# An antibody against a tryptophan-bearing kinase loop

A tryptophan, flanked by glycines, a threonine and aspartates, marked the centre of this site on a Streptomyces serine/threonine protein kinase. The binder was an antibody Fv.

Target sequence: MRKSILAAAFAVTATAALTAPAGAVAPSSPVSAHVTPSVSAAARPSGTVPLSFSFIYRLDSSEWTQNAGRTSLTLNSCTSGSGRPFVVTLWEDGWTGDTNHGARTLTCKRGSSAVWKAPNKGDYYLSFTKGDDGDKIAGTASRTTP

Starting binder: VH: QVQLVQSGAEVKKPGSSVKVSCKASGGSISDYPISWVRQAPGQGLEWMGWIFPYNGETNYAQKFQGRVIITADESSNTAYMELNSLKSEDTAVYYCAKLDKKGYKYGGKIHTEYSIIWGQGTMVTVSS VL: DIVLTQTPLSLPVSLGDQASISCRSSQSLLNSLGNNKLHWYLQKPGQSPKLLIYKGSNRASGVPDRFSGSGSGTDFTLKISRVEAEDLGVYFCSQKLRLLPITFGAGTKLELK

Binder residues are labelled heavy or light and numbered sequentially along each chain; unlabelled residues belong to the target. All structures and outcomes here came from computation, with no affinity measured.

That tryptophan, W95, lay in the loop from D93 to D98 and initially touched both antibody chains. Each candidate was built on the current lead and compared with it.

## The central loop and its flanks

With heavy E57D + heavy L99E + light K37R, the predicted result was a large improvement in binding. In CDR-H3, glutamate traded leucine's packing on W95 for contact with G94 and a hydrogen bond to the W95 backbone. In CDR-L1, arginine kept the D93 salt bridge while adding a bond to the G94 backbone and packing on W95. The shorter heavy D57 still touched N100 but lost its hydrogen bond and W91 contact. Better pairing with the loop backbone may have helped, though the pose shifted and no mutation was isolated. This became the current lead.

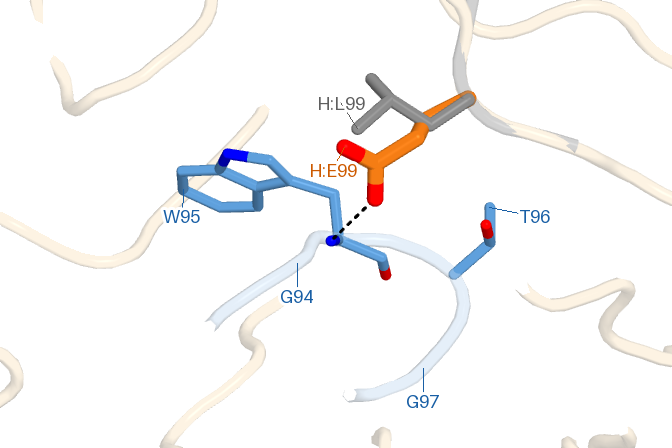
Heavy L99E near G94, W95 and T96, with the old side chain gray, the new one orange and target residues blue. Here and below, any dashes link polar atoms that lie close in one sampled model; the text counts only contacts that most of the models share.

With light L33Y in place, the binder plausibly bound worse in the model. This CDR-L1 leucine had rested against E63, W64 and D123. Tyrosine kept W64, reached A43 and T65, and hydrogen-bonded to R143. But the binder moved, and heavy N55 and heavy D57 lost N100, suggesting a cost across the interface.

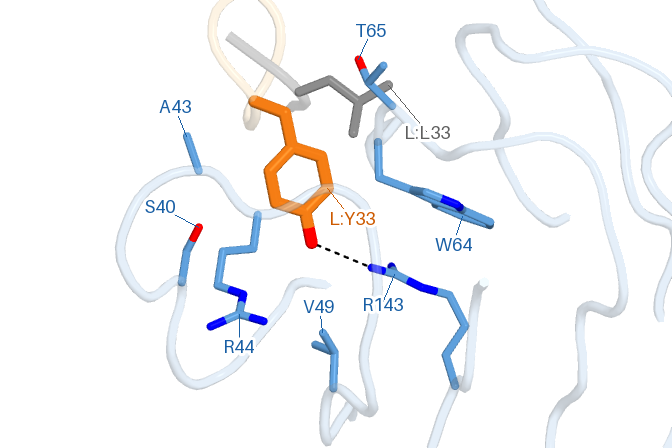
Light L33Y with A43, W64, T65 and R143.

The modelled interaction of light P101V + light I102S lost much strength against the current lead. In CDR-L3, valine gave up proline's contact with T15, while serine only grazed T96, much as isoleucine had. The pose changed and heavy P33 lost its backbone bond to T96. The original pair may have supported the shape of CDR-L3.

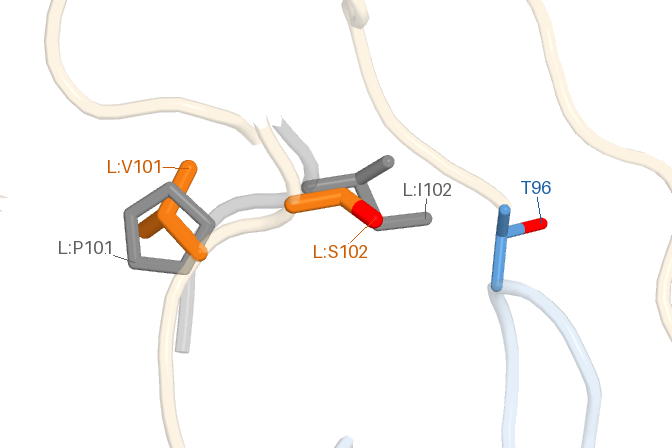
Light P101V + light I102S near T96.

By prediction, heavy F52T + light K96Y made binding far weaker. The CDR-H2 phenylalanine had packed on T99, and the CDR-L3 lysine had formed salt bridges with D93 and D98. The candidate had no reliable pose, so its contacts could not be read. Losing positive charge beside the aspartates was one possible cause.

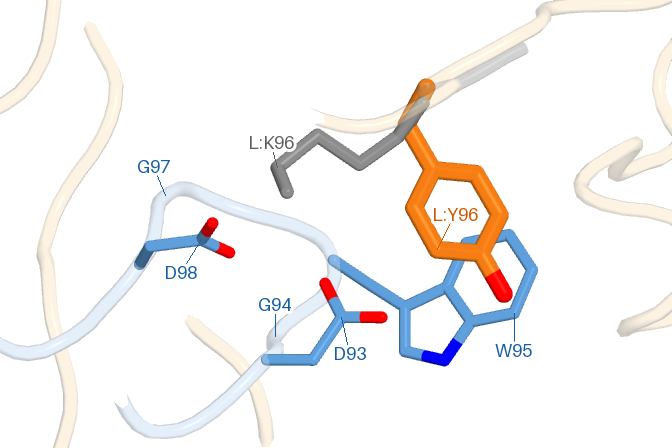
Light K96Y laid onto the earlier pose, beside D93, W95 and D98.

## Side chains around W95 and T99

When the binder took on heavy I116W, the computed result was a large loss of binding. Isoleucine in CDR-H3 had only brushed W95 and T96, and tryptophan packed on both. However, light R37 lost W95, heavy W50 lost W91 and heavy D57 lost N100. The bulky ring probably disturbed its neighbours.

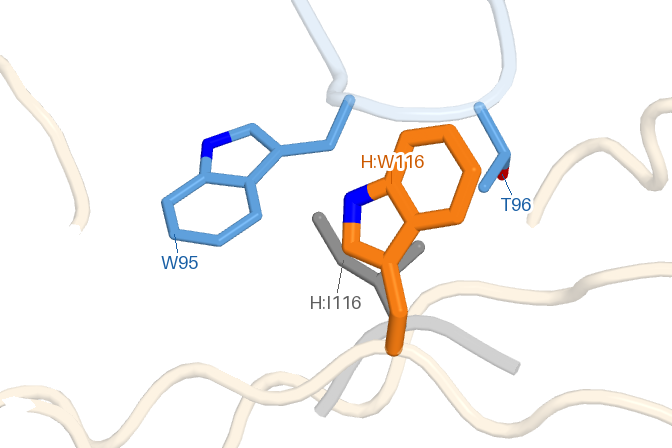
Heavy I116W beside W95 and T96.

Carrying heavy F52Y, the binder was expected to bind better. Tyrosine packed on T99 as phenylalanine had, and heavy W50 lost its W91 contact. The added hydroxyl might suit this polar stretch, but the contacts did not explain the gain. This candidate became the current lead.

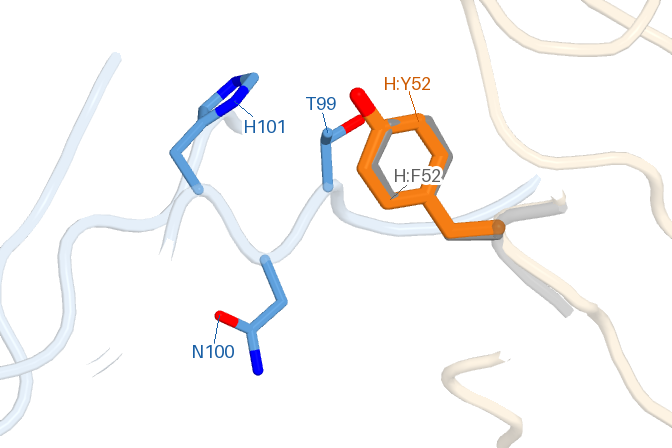
Heavy F52Y near T99, N100 and H101.

For heavy S35L + light H39D, the predicted interaction fell far below the current lead's. The CDR-H1 serine had hydrogen-bonded to the T96 backbone, whereas leucine could only pack against T96. In CDR-L1, aspartate still touched W95 but replaced a ring with negative charge near an acidic loop. Either change could have hurt, and the pose shifted.

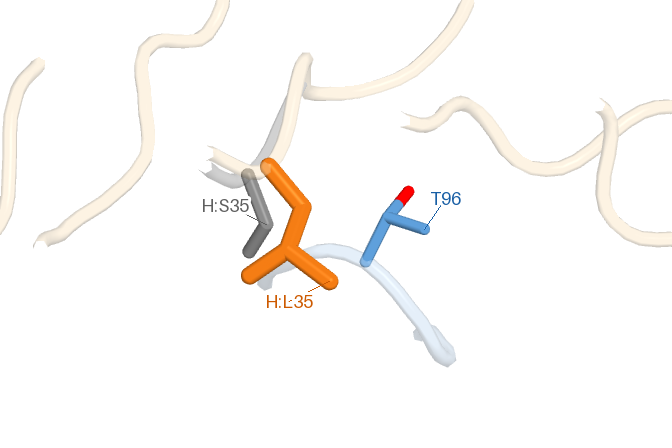
Heavy S35L beside T96.

On this prediction, light K96V made binding much weaker. Lysine had paired with D93 and D98, bonded to the G94 backbone and lain along G94, W95 and G97. Valine kept only W95, and heavy E99 lost its backbone bond to T96. This lone mutation suggested that the loop needed lysine's reach and charge.

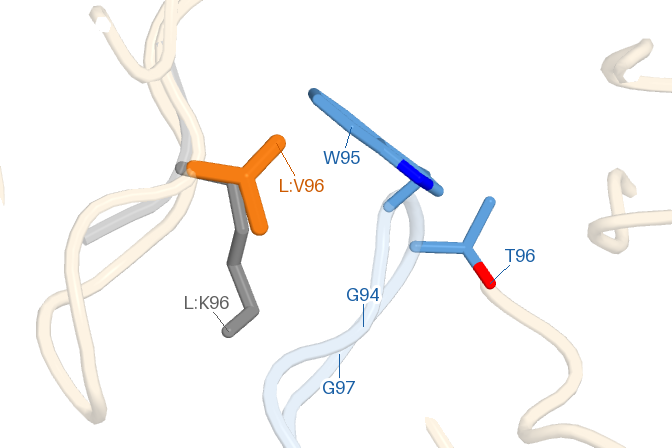
Light K96V with G94, W95, T96 and G97.

## The rim at W91, N100 and E63

Heavy D57W + light S32H brought a large predicted loss of binding. In CDR-H2, tryptophan added W91 to aspartate's N100 contact. In CDR-L1, histidine preserved serine's contacts with S62 and the E63 backbone and also packed on E63. The pose moved and heavy W50 lost T96, so extra bulk at the rim may have unsettled the centre.

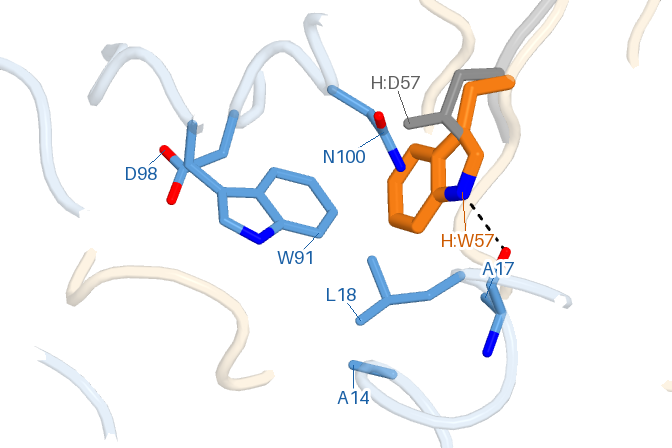
Heavy D57W near W91, D98 and N100.

With heavy N55L + heavy E99Y + heavy Y114G, the modelled binder bound far worse. Leucine replaced asparagine's bond to the N100 backbone with simple packing. Tyrosine at heavy 99 packed on W95 but lacked glutamate's bond to its backbone. Heavy 114 had no stable contact before or after. The lost hydrogen bonds were plausible causes, although the pose also changed.

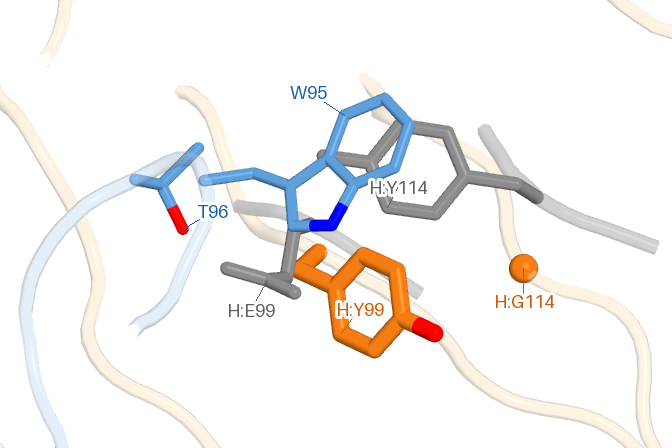
Heavy E99Y + heavy Y114G near W95 and T96.

The light L99I candidate lost strength against the current lead in the prediction. This CDR-L3 leucine had packed on W91 and D98, while isoleucine only skimmed R58, D60, D98 and Y125. Branching nearer the backbone apparently fitted less well, despite the same size.

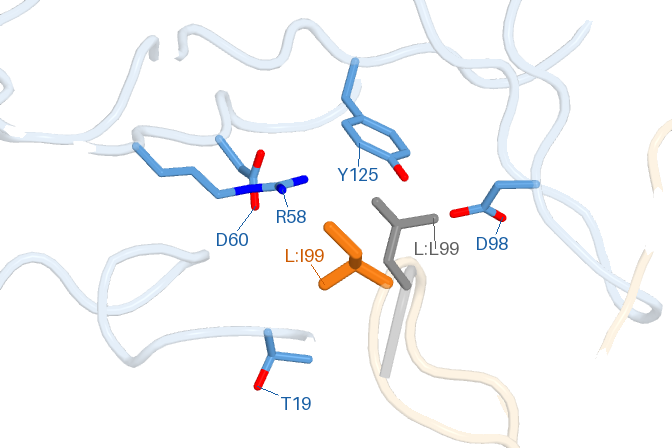
Light L99I near R58, D60, D98 and Y125.

As computed, heavy D57Y + light N31Q made binding far weaker. Tyrosine exchanged N100 for W91, and glutamine in CDR-L1 firmed up a faint contact with E63. The binder shifted, and light R37 lost its bond to the G94 backbone. An aromatic at heavy 57 had again accompanied a loss, though never alone.

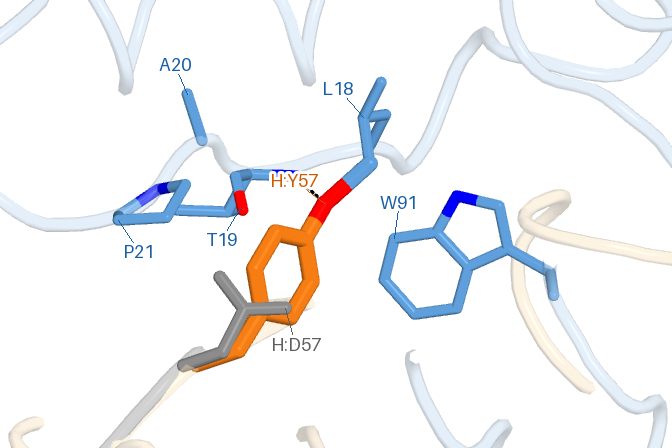
Heavy D57Y near W91, L18 and T19.

## Around E92 and the neighbouring loops

With heavy K101R + heavy E113V + light L99G, the prediction was about no change in binding. In CDR-H3, arginine kept lysine's bond to the K121 backbone and added an E92 salt bridge and a bond to the D93 backbone. Heavy 113 made no lasting contact either way. Glycine traded leucine's packing for a backbone bond to D98, and light R98 lost its E63 salt bridge. Gains and losses may have cancelled, and the current lead stayed.

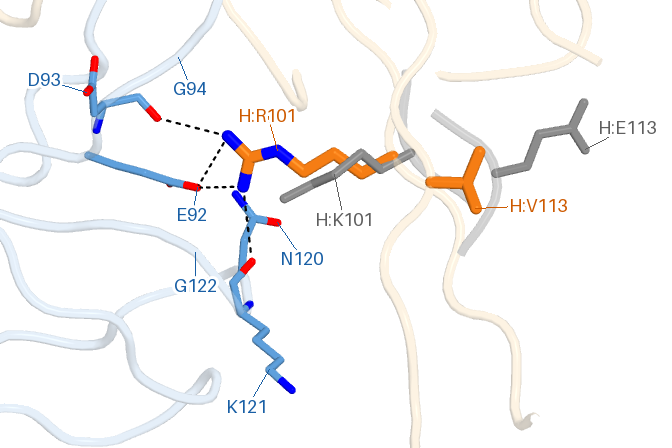
Heavy K101R + heavy E113V with E92, D93 and K121.

Given heavy Y32W + light N35Q + light L99V, the binder was expected to bind worse. The CDR-H1 ring moved from N120 to E92, G94 and T99, and glutamine in CDR-L1 bonded to D123. Valine left W91 and D98 for Y125, recalling the isoleucine result. Heavy N55 and light R37 also lost their bonds to target backbone, so the cause remained uncertain.

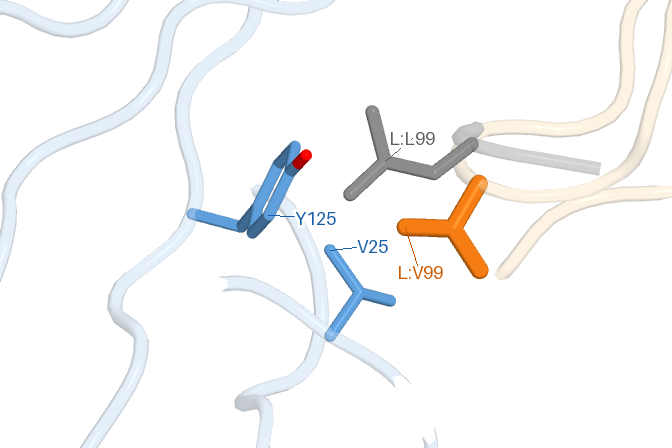
Light L99V near Y125 and V25.

The computed interaction of heavy I34M + light L38K was far weaker than the current lead's. Before and after, these positions had only marginal contact with T96 and W95 respectively. Light R98 lost its E63 salt bridge and light L99 lost W91. Such residues usually face into their own domains, so disturbed support for CDR-H1 and CDR-L1 was a possible explanation.

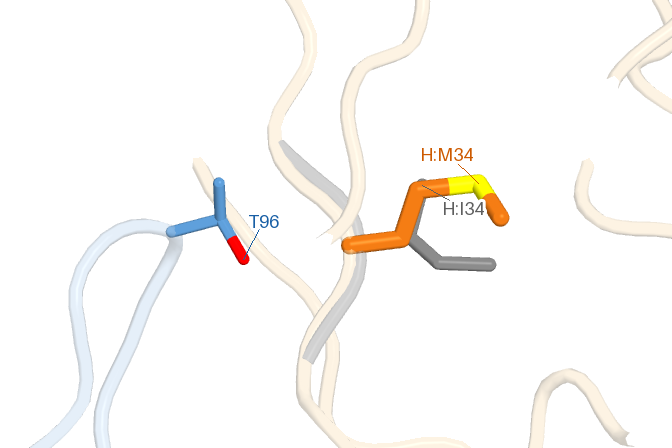
Heavy I34M near T96.

On this prediction, heavy P33A + heavy K101R made binding stronger. In CDR-H1, alanine kept proline's T96 backbone bond and G97 packing but released D98. Arginine again added the E92 salt bridge and D93 backbone bond. Heavy W50 gained a bond to the D98 backbone and heavy Y52 reached H101, while heavy D57 lost N100. Arginine's reach plausibly helped, but neither mutation was tested alone. Both were carried forward.

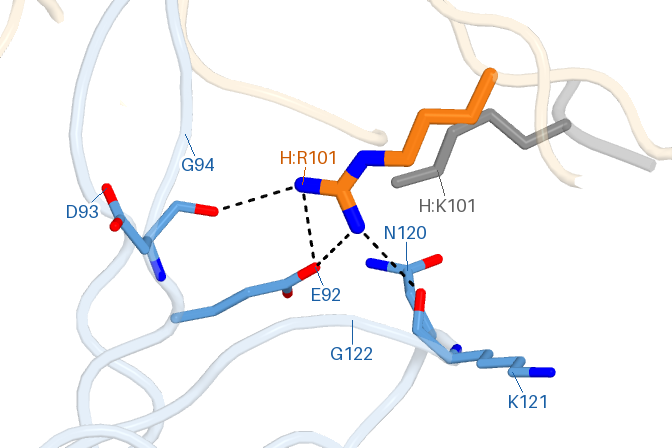
Heavy K101R with E92, D93 and K121.

## The whole interface

The best design combined heavy P33A + heavy F52Y + heavy E57D + heavy L99E + heavy K101R + light K37R. It had a confidently modelled interface and was predicted to bind far better than the starting antibody.

Final binder: VH: QVQLVQSGAEVKKPGSSVKVSCKASGGSISDYAISWVRQAPGQGLEWMGWIYPYNGDTNYAQKFQGRVIITADESSNTAYMELNSLKSEDTAVYYCAKEDRKGYKYGGKIHTEYSIIWGQGTMVTVSS VL: DIVLTQTPLSLPVSLGDQASISCRSSQSLLNSLGNNRLHWYLQKPGQSPKLLIYKGSNRASGVPDRFSGSGSGTDFTLKISRVEAEDLGVYFCSQKLRLLPITFGAGTKLELK

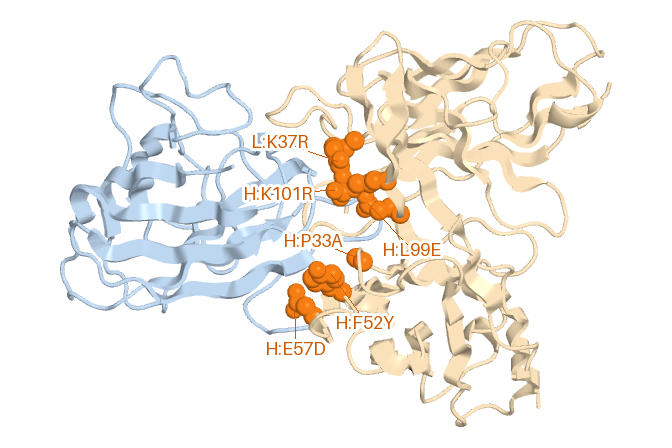
The final complex, with the target pale blue, the binder pale orange and side chains changed from the start as orange spheres.

The predictions favored long, positive side chains around the target's acids: lysine at light 96 for D93 and D98, arginine at light 37 for D93, and arginine at heavy 101 for E92. Light K96 had the most direct support. They also favored hydrogen bonds to target backbone, from heavy S35 to T96, heavy E99 to W95 and heavy N55 to N100, although these were judged only in combinations. For packing, tyrosine suited heavy 52 beside T99, and leucine suited light 33 beside W64 and light 99 beside W91.

The changes to avoid were removing the light 96 lysine, crowding W95 with tryptophan at heavy 116, and placing isoleucine or valine at light 99. With less certainty, the predictions also disfavored aromatics at heavy 57 and changes to likely supporting residues at heavy 34 and light 38, 101 and 102. Overall, they favored matching the central loop's charges and backbone over adding bulk around it.